Biochemist: The target is the Thoeris protein ThsB TIR-like domain-containing protein from Pseudomonadota: MAGTFAILIGQDTRSKHKYVRWEMEVAIEKKCRIIGINIDKSRCVVDATCPPIIRNIGAIFVPFSPKIVAYALENYKMQPNDDYHYKDEVYKRLGYT

The starting nanobody is: QVQLQESGGGSVQAGGSLKLSCAASGRTISNYLVGWFRQAPGQDREFVATILNDGDALYADSVKGRFTISRDNAKNTGYLQMNSLKPEDTAVYYCAATLLNRYTSLLRPDYWGQGTQVTVSS

Predicted complex (target, then binder):
Amino acid sequence: MAGTFAILIGQDTRSKHKYVRWEMEVAIEKKCRIIGINIDKSRCVVDATCPPIIRNIGAIFVPFSPKIVAYALENYKMQPNDDYHYKDEVYKRLGYT
Amino acid sequence: QVQLQESGGGSVQAGGSLKLSCAASGRTISNYLVGWFRQAPGQDREFVATILNDGDALYADSVKGRFTISRDNAKNTGYLQMNSLKPEDTAVYYCAATLLNRYTSLLRPDYWGQGTQVTVSS
Repeated sequence: MAGTFAILIGQDTRSKHKYVRWEMEVAIEKKCRIIGINIDKSRCVVDATCPPIIRNIGAIFVPFSPKIVAYALENYKMQPNDDYHYKDEVYKRLGYT
Repeated sequence: QVQLQESGGGSVQAGGSLKLSCAASGRTISNYLVGWFRQAPGQDREFVATILNDGDALYADSVKGRFTISRDNAKNTGYLQMNSLKPEDTAVYYCAATLLNRYTSLLRPDYWGQGTQVTVSS
């Protein structure tokens, strides 16, 4: 069963707590589909908050918004490189402005 | 160190409603992402809904408009109000919790409840 790793990306919390970095490394090694979900509602990758380990590996970045997250979970196919985001026409089809 | 206990499951006719509760203990959930997942017989566990500590929520497309996730941090409890229930909503429903302030997998929570059966008859 192909794995999906959907990560909530929020404020940089470089706290002393253990990060989920190891889980990201495992997901990449297992060739999981990777979906980044921006809590700030950005539709694209955000350099300031995105974990570097998931950059340029074919992940897609979406806002913390119900319809687009569901759309990505159902439809996105992992790519070999780059950072992806949906075009405005996809958002309009789903009823966003 | 968070323990989760679901309640409120049961049988209901199609079109009916149920409200699930998820009582947490061991730690306060004020810093946790709280979610609900479900598993029908022969299917993988699927995401249903999740709620941030500020009340922002996400829903699976299959339940949006019918289900409402909420939380009461003072009571250390999460809730899932399920309206307009359909036979395809029949599943074991699991409460889940994940510590916020980390890059956290939406689909792989840190803590799980034991599950509560919801059965919707036609």

All structures and binding effects here are computed, not measured.

How does binding shift, if at all, with the binder changes T104Y and L106Y?

Structural biologist: Predicted binding shifts sharply downward. In CDR3, T104 and L106 form backbone hydrogen bonds with target L8 and A6, respectively. The variant has no reliable placement; perhaps bulky rings disrupt that pairing.

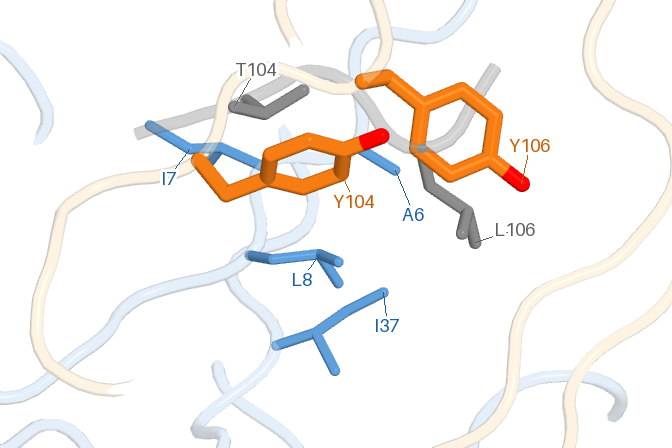
T104Y and L106Y near target A6 and L8, with old side chains gray, new ones orange and target residues blue. Only one of the repeated predictions is pictured each time, with dashes for its possible hydrogen bonds; some don't hold up in repeat predictions, and the text doesn't count them.

Biochemist: Should L58Q with L107F be considered a gain-of-binding variant?

Structural biologist: No, it loses much predicted binding. L58 in CDR2 rests against target F64, S65, P66 and V69, and L107 in CDR3 against target A6. The new contacts are uncertain, but polar glutamine may suit that largely hydrophobic patch poorly.

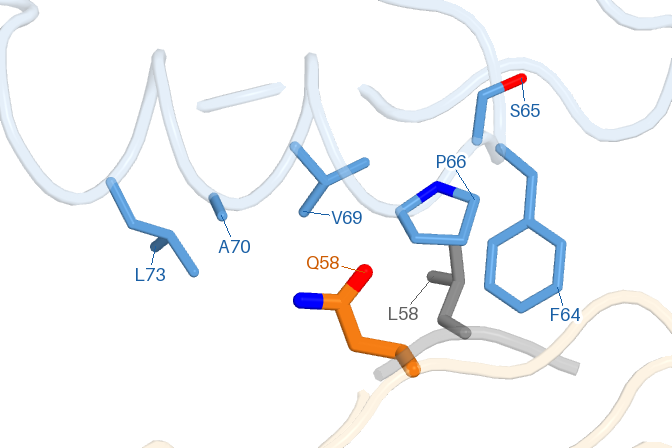
L58Q near target F64, P66 and V69.

Biochemist: Does L52F with L58W outperform the best design so far?

Structural biologist: No, it is predicted to underperform badly, with no dependable pose. L52 in CDR2 contacts target I39 and shares target F64 with L58, so larger rings might crowd each other.

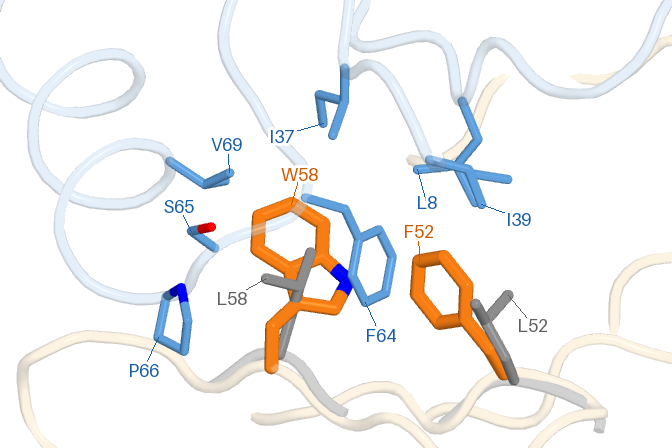
L52F and L58W, overlaid on the earlier pose, near target I39 and F64.

Biochemist: How does binding shift with L52G and Y103I?

Structural biologist: Far downward, in the prediction. Y103 in CDR3 nestles against target I7, I9, V20 and P51 and hydrogen-bonds to the backbone of target T49. The new arrangement is unresolved, but isoleucine lacks tyrosine's hydroxyl, and glycine removes L52's side chain.

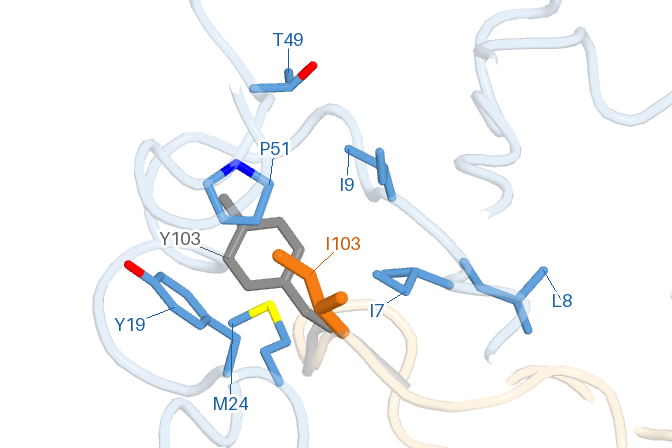
Y103I near target I7, I9, T49 and P51.

Biochemist: Is N101I with Y103E a gain-of-binding variant?

Structural biologist: No, predicted binding falls steeply, and no clear pose emerges. N101 in CDR3 originally lies against target T13. Burying a charge in Y103's hydrophobic site could be costly, though neither change is isolated.

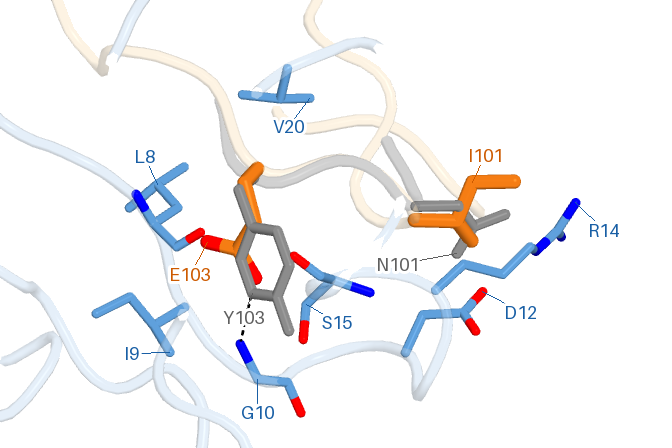
N101I and Y103E near target I9, D12 and V20.

Biochemist: Does L58I with Y103I outperform the best design so far?

Structural biologist: No, it is predicted to underperform, and its placement is uncertain. Both positions stay hydrophobic, suggesting that shape or the tyrosine's hydrogen bond also matters.

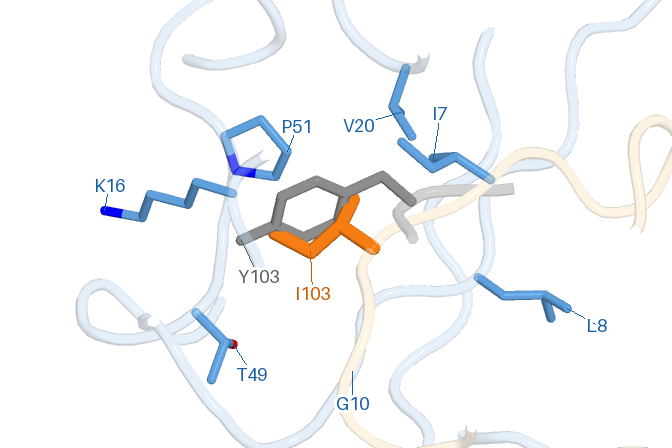
Y103I near target I7, V20 and P51.

Biochemist: Which way does binding shift, if at all, with L52N and R108P?

Structural biologist: Strongly downward, as modelled. R108 in CDR3 leans on target F5. Without a trustworthy new pose, I can only infer that proline distorts the loop or asparagine weakens L52's hydrophobic packing.

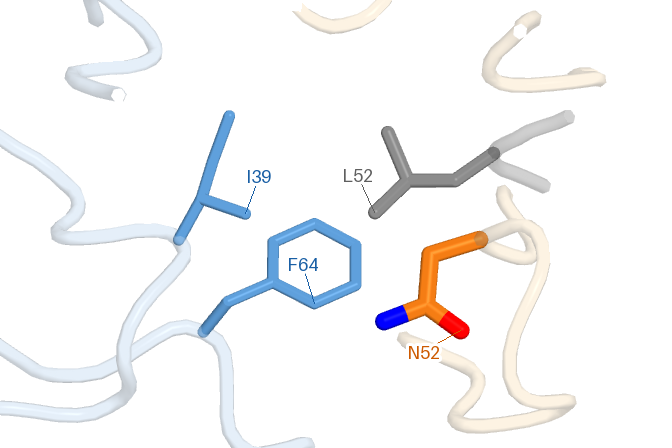
L52N near target I39 and F64.

Biochemist: Should R102Y with L106Y count as a gain?

Structural biologist: No, it is a large predicted loss, with no settled pose. R102 in CDR3 only grazes target L8 and T13, whereas L106 sits against target A6. Both variants containing L106Y fare poorly, which casts suspicion on it without isolating it.

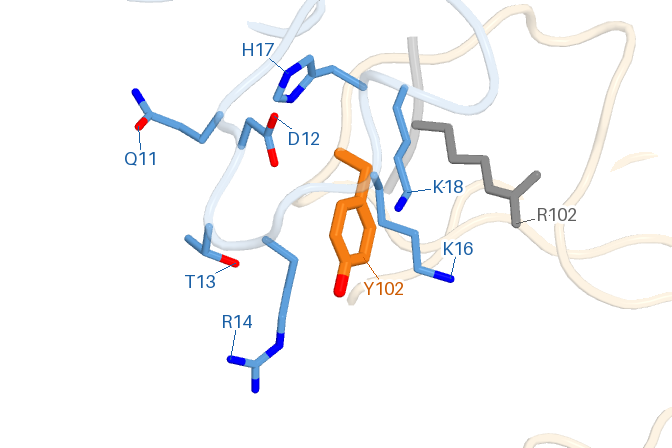
R102Y near target Q11, T13 and R14.

Biochemist: Does D56Y with T104I outperform the best design so far?

Structural biologist: No, its computed binding is weaker. D56 in CDR2 forms a salt bridge with target K41 and contacts target F64. The new geometry is unclear, but tyrosine removes that charge, and isoleucine might disturb T104's backbone pairing.

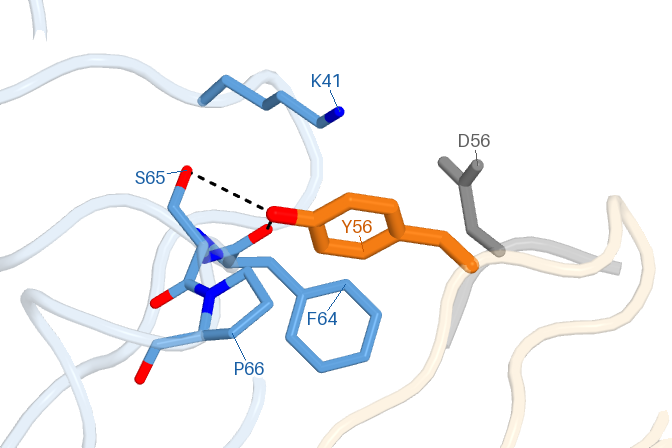
D56Y near target K41 and F64.

Biochemist: How does binding shift with L52Q and L58I?

Structural biologist: It is predicted to shift downward, and the variant cannot be placed reliably. Adding polarity at one leucine and moving the branch of the other may loosen their fit around target F64.

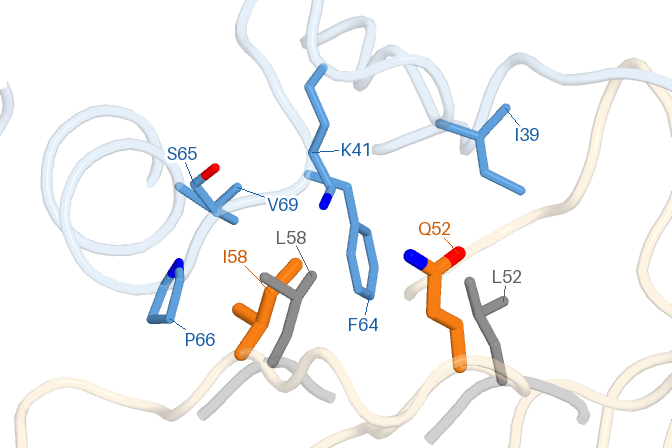
L52Q and L58I near target I39, F64 and V69.

Biochemist: Is L106W with R108L a gain-of-binding variant?

Structural biologist: No, expected binding drops heavily. The original residues contact target A6 and F5, while their replacements have no dependable placement. Tryptophan may be too bulky beside that target strand.

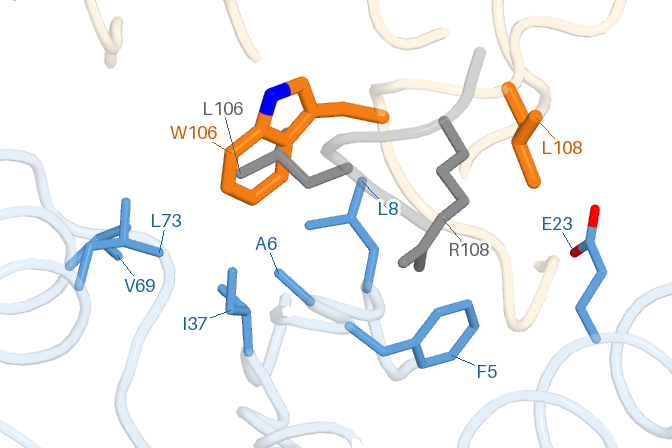
L106W and R108L near target F5, A6 and L8.

Biochemist: Does L58H with L106N outperform the best design so far?

Structural biologist: No, it is predicted to fall far short, so the starting design still stands. The pose is uncertain, but replacing both leucines with polar residues plausibly weakens packing around target F64 and A6.

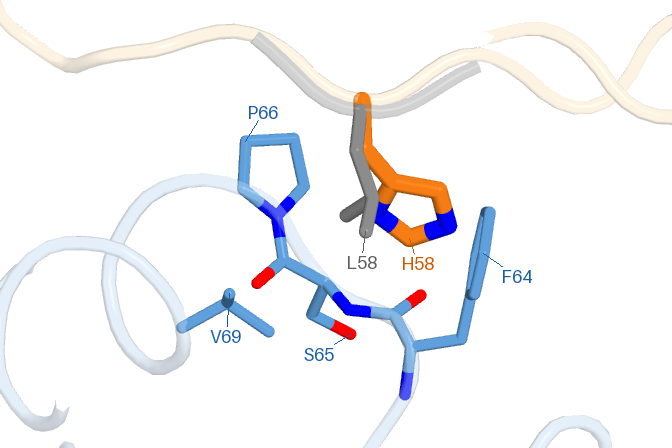
L58H, overlaid on the earlier pose, near target F64, P66 and V69.

Biochemist: How does binding shift with N101G and R102K?

Structural biologist: Predicted binding shifts sharply upward, and both changes carry forward. G101 gives up the contact with target T13 and just brushes target Q11. K102 replaces arginine's glancing contacts with backbone hydrogen bonds to target G10 and Q11, and binder framework residue F47 now meets target L73. The loop may settle better against the target backbone, though neither change alone can be credited.

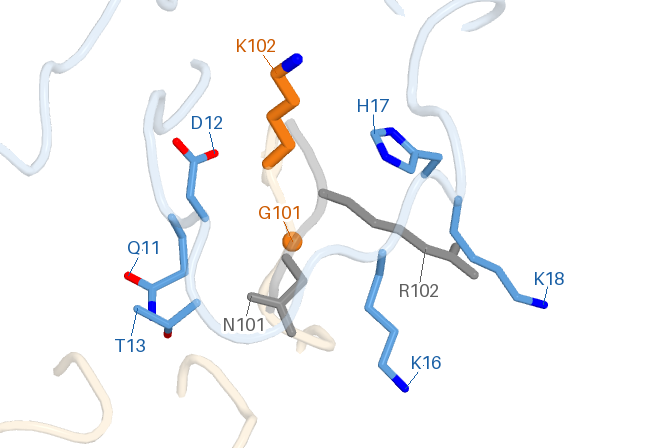
N101G and R102K near target Q11, D12 and T13.

Biochemist: Should R108H with D110Q be considered a gain?

Structural biologist: Yes, it gains predicted binding, and both CDR3 changes are kept. R108 by now only skims target F5 and E23, and H108 similarly skims target T4 and F5. Position 110 has no stable contact before or after. Binder S105 gains packing against target F5, so the benefit may be indirect.

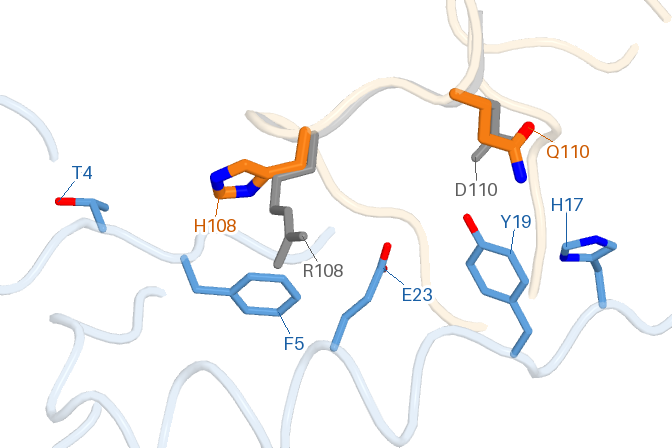
R108H and D110Q near target T4, F5 and E23.

Biochemist: Does Y59H with L99G outperform the best design so far?

Structural biologist: No, it is predicted to underperform greatly. Y59 in CDR2 lightly touches target P66 and A70, and L99 in CDR3 grazes target S15; neither replacement holds a contact. Binder N31 and T104 lose packing against target R14 and L8, and binder K64 approaches the like-charged target K67. The original residues may support the loops' shapes.

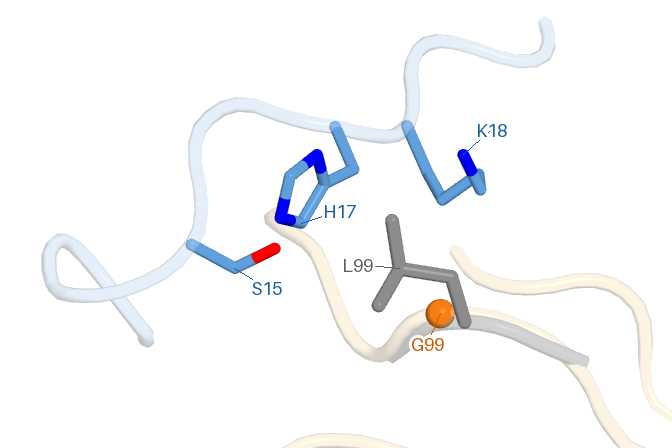
L99G near target S15, H17 and K18.

Biochemist: How does binding shift with N31L and L52F?

Structural biologist: Steeply downward in the prediction, leaving no credible pose. Leucine may suit target R14 less well than CDR1's polar N31 does, and phenylalanine may crowd target I39 and F64.

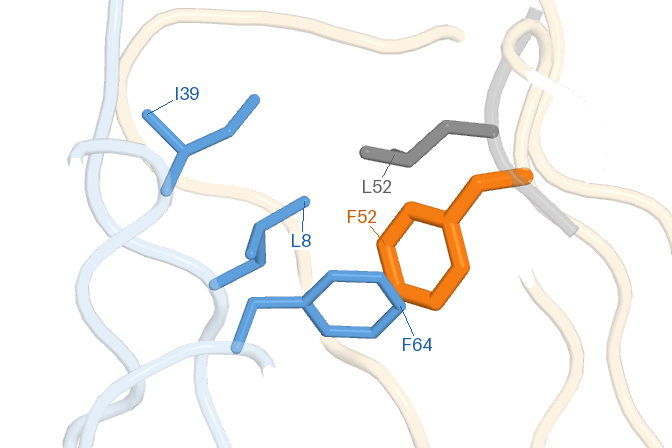
L52F near target L8, I39 and F64.

Biochemist: Is A57F with G101H a gain-of-binding variant?

Structural biologist: No, predicted binding is about neutral, and neither change is kept. In CDR2, F57 turns alanine's light touch on target P66 into packing, but L58 loses that contact. H101 lacks glycine's faint contact with target D12. Binder N31 and S105 also lose packing, and binder D61 nears the like-charged target E74. Gains and losses may cancel.

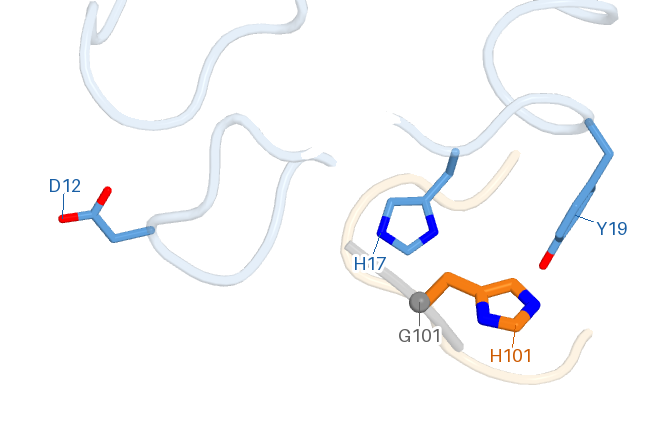
G101H near target D12, H17 and Y19.

Biochemist: Does L106I with L107F outperform the best design so far?

Structural biologist: No, it is predicted to underperform by a wide margin. I106 keeps the backbone bond to target A6 and contact with target L8, but stops packing against A6. F107 keeps target A6 and trades target T4 for L73. Binder N31 loses target R14, and binder D61 approaches target E74. These modest differences don't fully explain so large a loss.

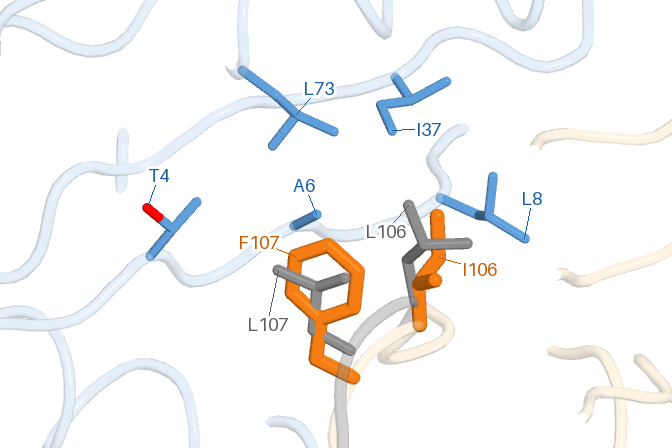
L106I and L107F near target T4, A6, L8 and L73.

Biochemist: Which design is best overall?

Structural biologist: The one carrying N101G, R102K, R108H and D110Q. It is predicted to bind far better than the start, with moderate confidence in its interface: QVQLQESGGGSVQAGGSLKLSCAASGRTISNYLVGWFRQAPGQDREFVATILNDGDALYADSVKGRFTISRDNAKNTGYLQMNSLKPEDTAVYYCAATLLGKYTSLLHPQYWGQGTQVTVSS

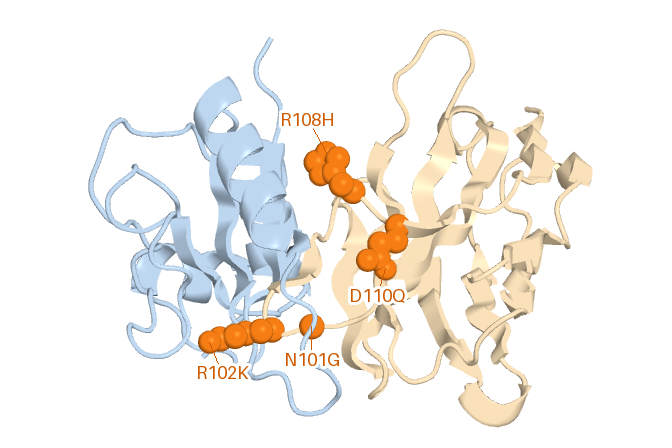
The final complex, with the target pale blue, the binder pale orange and changed side chains as orange spheres.

Biochemist: What does this target want from a binder?

Structural biologist: The predictions favor a CDR3 whose backbone pairs with the target's, joining binder K102, T104 and L106 to target G10, L8 and A6. They favor tyrosine at 103 for hydrophobic packing plus a hydrogen bond, and leucines at 106 and 107 along the target strand. In CDR2, they favor leucines at 52 and 58 around target F64, with acidic D56 facing target K41. In CDR1, N31 and L33 add contacts with target R14 and L8.

They argue against aromatic or polar replacements at 52, 58 and 106, and even isoleucine at 58 or 106 appears only in weaker variants. The room for improvement lies at 101, 102, 108 and 110, flanking the CDR3 core, although sparse contact doesn't make a residue dispensable, as Y59H with L99G suggests. Because all changes come in pairs, each single-position preference remains an inference.